Researcher: The target is a PAS domain-containing protein from Sulfitobacter: MYEHPKDPQNIVKLNDFHAHHSFSAIAQVEAYWEGLRQDRLLPKRSDIDPRGIEAALEYAFILERVAPGVARMRIAGSHLSDLMGMEVRGMPITAFLSTESRRRFSDTLEELFSTPAVGTLALRNETGAAEGRMVLLPLKSDMGDVTRMLGCFVTKGDIAADPCRFNIEDIQVRPLMAQQPVFDRAPQPPVADAPKAQRPVRQQCTDGGSVPYLRLVKSDS

The starting nanobody is: QVQLVESGGGLVQAGGSLRLSCAASGRTFDSYGMGWFRRAPGKEREFVATIIASGGSTFYTDSVKGRFTISRDHAKNTVSLQMNSLRPEDTAVYYCAASEDNLFAFRARYFDYWGQGTRVTVSA

Modelled complex:
């Protein structure tokens, strides 16, 4: 179903047993969301099942639209907290963007809610040492309106300081179309080799309870 | 704006069973992820079990897997924790909790509403 003319040739090394794709969490979350909506325009927020994105969970978050172009994180994985060096629940998603990128991001965000549409962003931190990718996938609220969003934000490279801010390098907006045919179906990618929690996220574990990132937490609690 | 009331705690001998129940009142119970957390004397509150809003997936801390079962009844607005093969280390106050967006079913900070707790004591 998806055609990326550059990807097949650039990934000839994937069979080298490297279980860590740089941005495979993005692909997993997007594929999960697509499979979840089936023949609907978009899924409900209550349909989200963490087991469907287990390998990507530390990079995932849920947004709530609180005003035009303004959305706050209702919940977020440890990667997001690590980037900011603090708990991010309640924080506007624009806190991760540079001042120069915030207006463009907010305008895009409102477009994603209102169209509705999928957003894909290429990002780079202010020092240039880290690359980021973000996908934003709309959801219906309990009331049936499009005021929630499943997101996934992955970074690669050196994060020199927290809080870390990102500039937008590219934004792609893909409007949604209802009634998606089921018949041309590359199988959804399995999550068999998507490792999690390679990061030093233990600071949050001491506060929020168990940390399923890298080790079992039941011995500690 | 959800109120949660736990019941079913008590004293039980090791190896025995208890069933905790949590009655939810207020708005849309069906849209909430539900969970059980516990606090043993002198310890921090820890995750025990959660069930997502749809009821399809459940999550358990490793020490209770195979012994505890979380379930929900959307018609009665209740969530239950069946606890079998109880051990003295399961002694704790058990709290019911609810979250609108429970993507991270194991973190207490992401649960918005909490019950008062029900005490479970497991004697050796």
């Amino acid at each position: 179903m998806y055609e990326h003319p550059k990807d097949p040739q650039n990934i000839v090394k994937l069979n080298d047993f490297h279980a860590h794709h740089s941005f495979s969490a993005i692909a997993q979350v997007e594929a999960y969301w697509e499979g979840l909506r089936q023949d609907r325009l978009l899924p409900k927020r209550s349909d989200i099942d963490p087991r469907g994105i287990e390998a990507a969970l530390e990079y995932a978050f849920i947004l709530e639209r609180v005003a035009p172009g303004v959305a706050r994180m209702r919940i977020a994985g440890s990667h997001l907290s690590d980037l900011m060096g603090m708990e991010v629940r309640g924080m506007p998603i624009t806190a991760f963007l540079s001042t120069e990128s915030r207006r463009r991001f907010s305008d895009t965000l409102e477009e994603l809610f209102s169209t509705p549409a999928v957003g894909t962003l290429a990002l780079r931190n202010e020092t240039g040492a880290a690359e980021g990718r973000m996908v934003l996938l709309p959801l219906k609220s309990d009331m049936g309106d499009v005021t929630r969003m499943l997101g996934c934000f992955v970074t690669k490279g050196d994060i020199a300081a927290d809080p870390c801010r990102f500039n937008i390098e590219d934004i792609q907006v893909r409007p949604l179309m209802a009634q998606q045919p089921v018949f041309d179906r590359a199988p959804q990618p399995p999550v068999a080799d998507a490792p999690k929690a390679q990061r030093p996220v233990r600071q949050q574990c001491t506060d929020g309870g168990s940390v399923p990132y890298l080790r079992l937490v039941k011995s500690d609690s | 704006q959800v109120q949660l009331v736990e019941s079913g705690g008590g004293l039980v001998q090791a190896g025995g069973s208890l069933r905790l129940s949590c009655a939810a009142s207020g708005r849309t119970f069906d849209s909430y992820g539900m969970g059980w957390f516990r606090r043993a004397p002198g310890k921090e509150r820890e995750f025990v079990a959660t069930i997502i809003a749809s009821g399809g997936s459940t999550f358990y801390t490793d020490s209770v897997k195979g012994r505890f079962t979380i379930s929900r009844d959307h018609a009665k607005n209740t969530v239950s924790l069946q606890m079998n093969s109880l051990r003295p280390e399961d002694t704790a106050v058990y709290y019911c909790a609810a979250s609108e967006d429970n993507l991270f079913a194991f973190r207490a900070r992401y649960f918005d509403y909490w019950g008062q707790g029900t005490r479970v004591t497991v004697s050796a």

Modeller: Every structure and every verdict on binding here comes from prediction rather than measurement.

Researcher: Numbering each chain sequentially, what does Gly56Arg in the binder's CDR2 do?

Modeller: It ranks better and becomes the template, the design on which further mutations are made. The binder shifts on the target, but neither glycine nor arginine holds a steady contact here, so the contacts leave the gain unexplained.

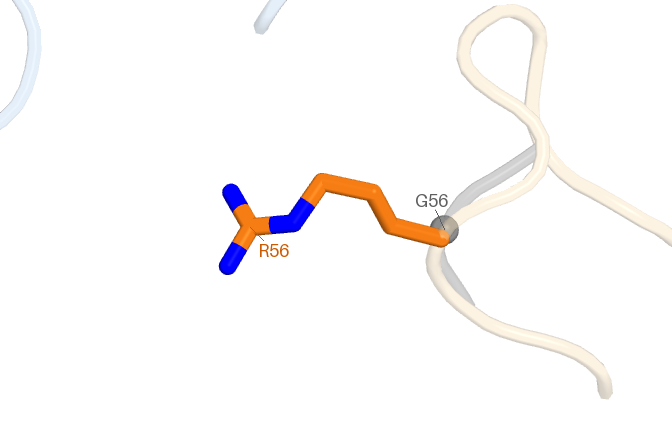
Gly56Arg, with no target residue near enough to draw; close-ups show old side chains in gray, new ones in orange and target residues in blue. Here and below, any dashes link polar atoms that lie close in one sampled model; some don't hold up in repeat predictions, and the text doesn't count them.

Researcher: What about Phe106Thr in CDR3?

Modeller: Computed binding goes up, and Thr106 is kept. Neither side chain engages the target consistently. The binder repositions and its Ser57 now rests against target Arg51, so the benefit may be indirect.

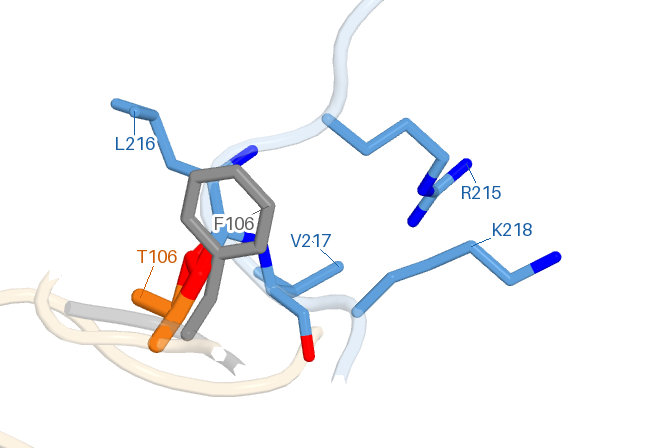
Phe106Thr near target residues Arg215 to Lys218, with the old binder overlaid on the new pose.

Researcher: And Ser57Asn in CDR2 with Asp101Tyr in CDR3?

Modeller: That mutant ranks far worse, so the template stands. Ser57 normally hydrogen-bonds to target Asp49 and touches Arg51, while Asp101 lies against target Ile75. The mutant cannot be placed reliably, and either mutation could be responsible.

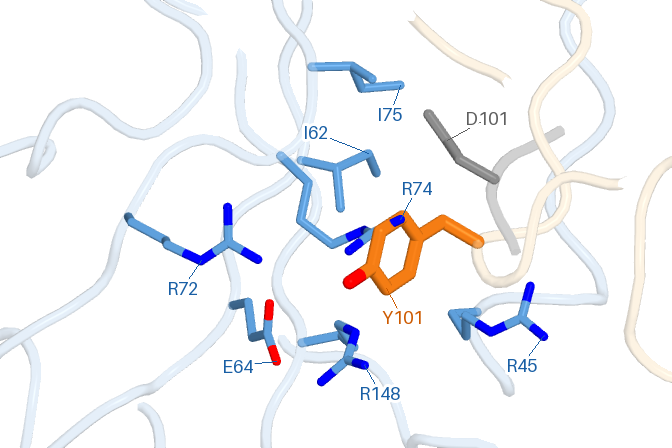
Asp101Tyr overlaid on the earlier pose, near target Arg45, Ile62, Arg74, Ile75 and Arg148.

Researcher: How does Phe111Met in CDR3 fare?

Modeller: It is predicted to be helpful and joins the template. The binding position moves, but neither residue has a lasting target contact that would explain the improvement.

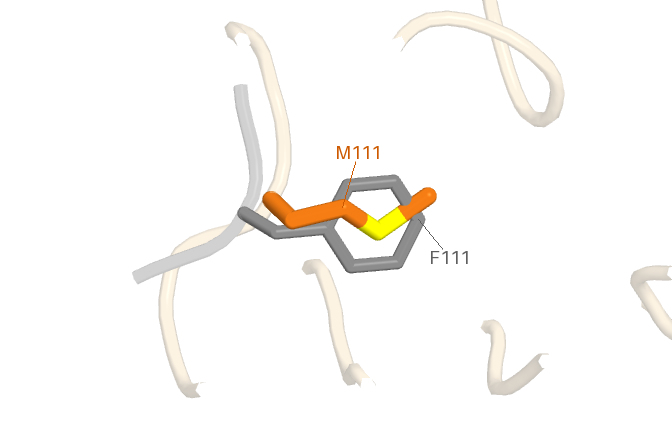
Phe111Met, with no target residue close enough to show.

Researcher: Suppose Ser57Arg comes with Asp112Ser in CDR3?

Modeller: The modelled interaction gets much weaker, and both are dropped. Ser57 bonds to target Asp49, and Asp112 forms salt bridges with target Arg74 and Arg89. No dependable pose emerges for the mutant. Losing an acid between two arginines is a plausible cost, though the pair does not isolate it.

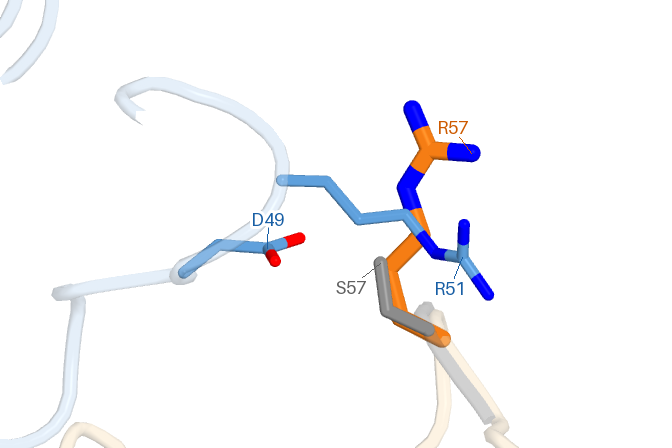
Ser57Arg overlaid on the earlier pose, beside target Asp49 and Arg51.

Researcher: What does Arg109Leu do in CDR3?

Modeller: It is predicted to be harmless, ranking about the same, and the template keeps arginine. Leucine trades the salt bridge to target Glu87 for packing and retains the backbone hydrogen bond to target Arg89. As the pose adjusts, binder Arg107 and Tyr110 pick up Glu87, while binder Glu100 loses a salt bridge to target Arg45. These changes may roughly cancel.

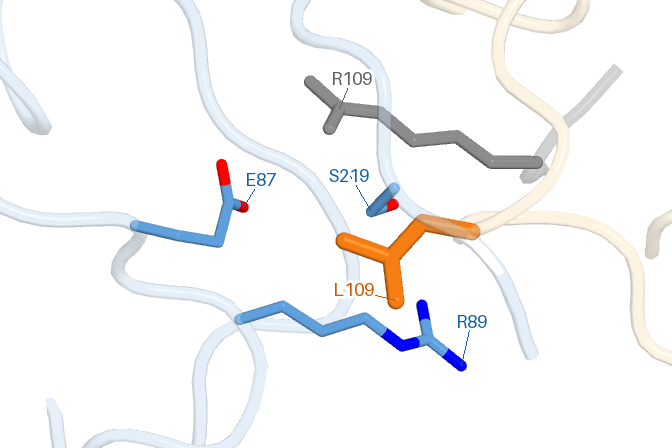
Arg109Leu with target Glu87, Arg89 and Ser219.

Researcher: And Leu103Gly with Phe104Leu, both in CDR3?

Modeller: Computed binding falls sharply, and neither is kept. In the template, Leu103 nestles against target Pro50, Ile53, Leu57, Ile62 and Ile75, and Phe104 covers target Leu57, Ile75, Ala76 and Gly77. The mutant has no convincing placement, probably because the smaller residues fill this hydrophobic patch poorly.

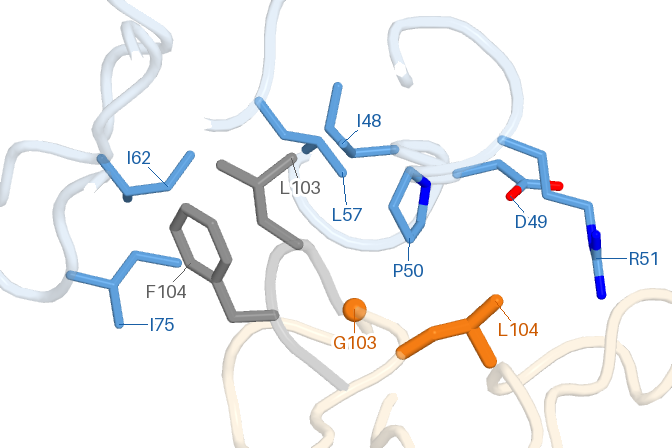
Leu103Gly and Phe104Leu overlaid on the earlier pose, near target Pro50, Leu57, Ile62 and Ile75.

Researcher: What about Tyr32Leu in CDR1 with Asp101Asn?

Modeller: The pair is expected to reduce affinity greatly, so it is set aside. Tyr32 only grazes target Arg45 and Asp142, whereas Asp101 forms a salt bridge with target Arg74 and touches Ile75. Neutralizing that acid may matter, but the mutant's pose is uncertain and Leu32 could share the blame.

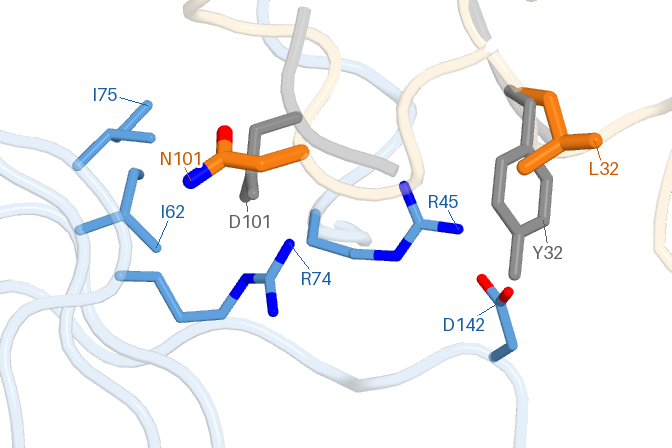
Tyr32Leu and Asp101Asn overlaid on the earlier pose, near target Arg45, Arg74, Ile75 and Asp142.

Researcher: And Asp101Glu with Arg109Ser?

Modeller: This mutant ranks better and becomes the template. Glu101 keeps the contacts with target Arg74 and Ile75, and adds a salt bridge to Arg148 and packing against Ile62. Ser109 gives up the bridge to target Glu87 but keeps the backbone bond to Arg89. Glutamate's longer reach may drive the gain, though it is not tested alone.

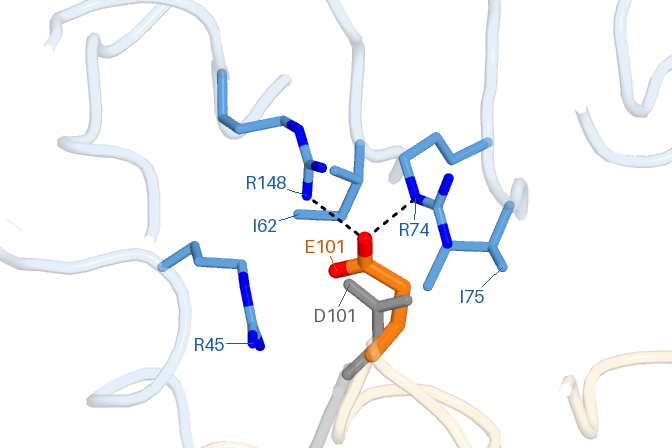
Asp101Glu with target Arg45, Ile62, Arg74, Ile75 and Arg148.

Researcher: What happens with Leu103Asp?

Modeller: It is predicted to be very harmful, so leucine stays. Leu103 sits among target Ile48, Pro50, Ile53, Ile62 and Ile75, and with aspartate the binder finds no trustworthy pose. Burying a charge among these nonpolar side chains is likely to be costly.

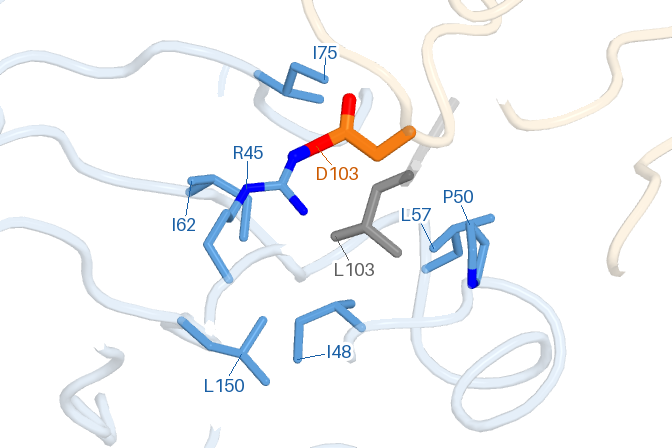
Leu103Asp with target Ile48, Pro50, Leu57, Ile62 and Ile75.

Researcher: And Tyr113Leu, at the end of CDR3?

Modeller: It ranks far worse and is discarded. Neither residue contacts the target steadily, so the interface offers no explanation. Tyrosine might support the loop's shape, but that is conjecture.

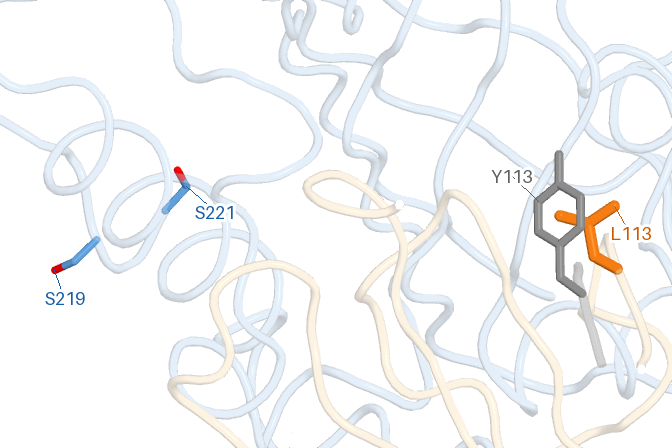
Tyr113Leu with target Ser219 and Ser221.

Researcher: How about Gly33Ala in CDR1 with Ser109Arg?

Modeller: The modelled interaction gets stronger, and both enter the template. Arg109 restores the salt bridge to target Glu87 and retains the backbone bond to Arg89. Position 33 has no stable target contact either way, but alanine could stiffen CDR1, so the credit cannot be assigned.

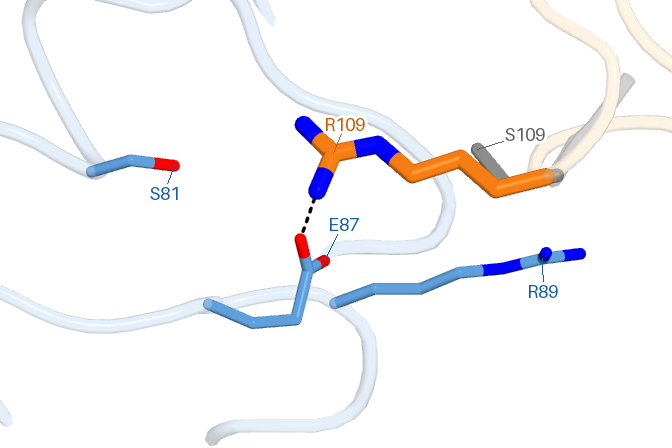
Ser109Arg with target Ser81, Glu87 and Arg89.

Researcher: What does Phe104Ile do?

Modeller: Computed binding goes down steeply, and phenylalanine stays. Its ring lies across target Leu57, Ile75, Ala76 and Gly77, while the mutant cannot be positioned with confidence. Hydrophobicity alone seems insufficient: a smaller, branched side chain probably cannot replace the broad, flat ring.

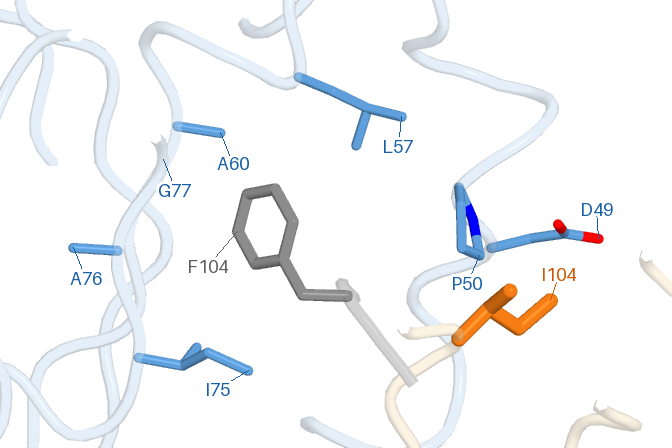
Phe104Ile overlaid on the earlier pose, near target Leu57, Ile75, Ala76 and Gly77.

Researcher: And Arg27Lys in CDR1 with Leu103Tyr?

Modeller: Together they are predicted to be strongly harmful, leaving the template unchanged. Arg27 has no regular target partner, while Leu103 fits against target Ile48, Pro50, Ile53 and Ile62. The mutant's placement is unreliable. Tyrosine may be too bulky or polar there, although an effect of Lys27 is not excluded.

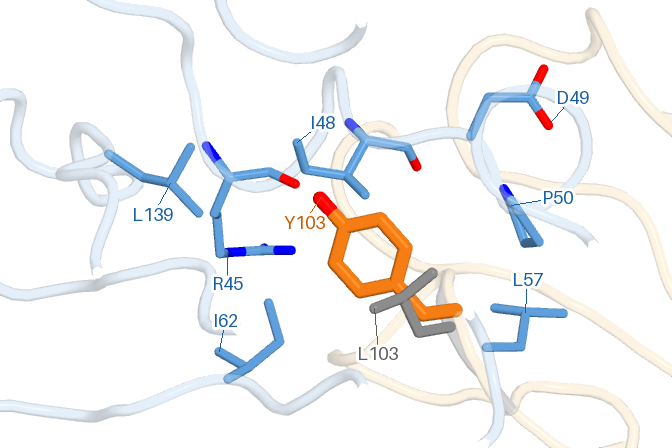
Leu103Tyr overlaid on the earlier pose, near target Ile48, Pro50, Leu57 and Ile62.

Researcher: What about Tyr32Arg with Tyr110Arg in CDR3?

Modeller: The mutant ranks far worse, and both tyrosines stay. Position 32 loses its faint touch on target Arg45. Arg110 keeps the hydrogen bond to the backbone of target Ala76 and gains a salt bridge to Glu87, but loses the ring's packing against target Ile75 and Arg89 and brings like charge near Arg89. The binder also moves, and its Glu100 and Glu101 lose their bridges to target Arg148. These costs apparently outweigh both the new bridge and Glu100's separation from the like-charged target Asp142.

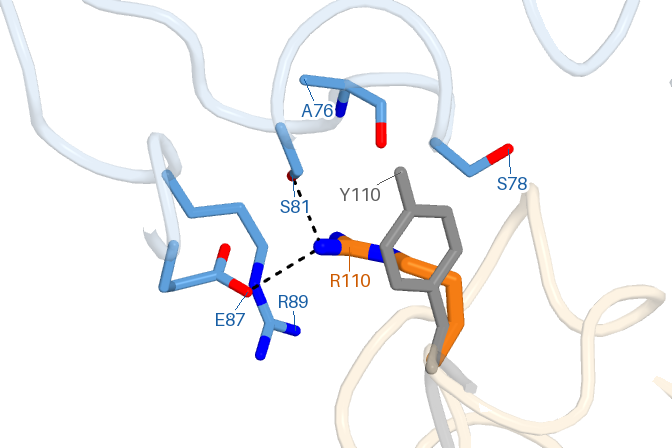
Tyr110Arg near target Ala76, Glu87 and Arg89, with the old binder overlaid on the new pose.

Researcher: And Ser57Arg with Phe59Leu, both in CDR2?

Modeller: They are expected to enhance affinity, and both are kept. Arg57 loses serine's hydrogen bond to target Asp49 and sits near the like-charged Arg51, while Leu59 preserves the packing against target Pro50 and Arg51. The gain may arise nearby: binder Ile52 moves from target Asp49 to Asp47, binder Ala53 meets target Ser46, and binder Ser54 makes a backbone-to-backbone hydrogen bond with Ser46. Binder Ser31, however, loses hydrogen bonds to target Arg45 and Asp142. Since Arg57 is tolerated here, Asp112Ser looks the likelier culprit in the earlier pair.

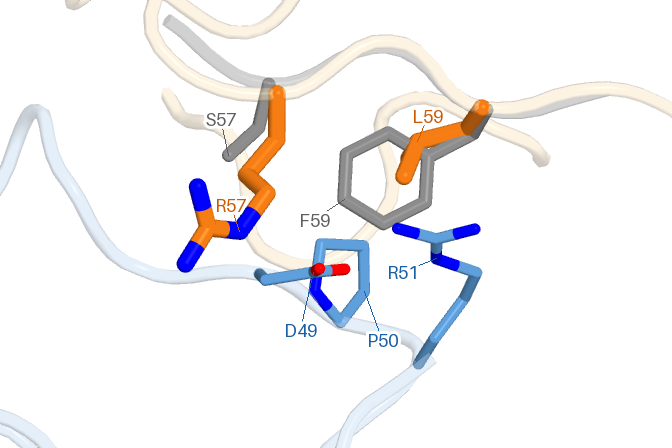
Ser57Arg and Phe59Leu near target Asp49, Pro50 and Arg51, with the old binder overlaid on the new pose.

Researcher: Which design ranks best overall?

Modeller: The one carrying Gly33Ala, Gly56Arg, Ser57Arg, Phe59Leu, Asp101Glu, Phe106Thr and Phe111Met. It ranks far better than the start, and its interface is predicted with confidence.

Its sequence is: QVQLVESGGGLVQAGGSLRLSCAASGRTFDSYAMGWFRRAPGKEREFVATIIASGRRTLYTDSVKGRFTISRDHAKNTVSLQMNSLRPEDTAVYYCAASEENLFATRARYMDYWGQGTRVTVSA

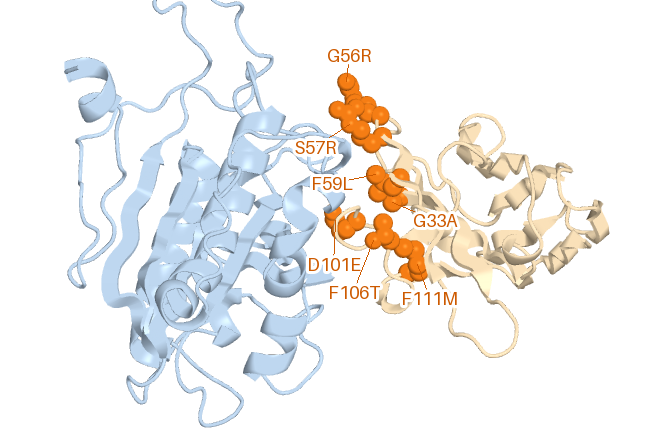
The whole final complex, with the target pale blue, the binder pale orange and side chains that differ from the start as orange spheres.

Researcher: So what does this target want from a binder?

Modeller: The predictions favor a CDR3 with a closely fitting hydrophobic centre. Leucine at 103 and phenylalanine at 104 cover the patch around target Leu57, Ile62 and Ile75, and tyrosine at 110 adds packing and a bond to the backbone of target Ala76. Around them, acids at 100, 101 and 112 meet target Arg45, Arg74 and Arg89. Position 109 is more forgiving.

In the best design's CDR2, Leu59 lies against target Pro50 and Arg51, Ser54 hydrogen-bonds to target Ser46 and Asp47, and Arg56 forms a salt bridge with that same Asp47.

The predictions argue against aspartate at 103, losing the ring at 104, and leucine in place of Tyr113. On the weaker evidence of paired mutations, they also disfavor glycine or tyrosine at 103, arginine at 110, and removing the negative charge at 101 or 112.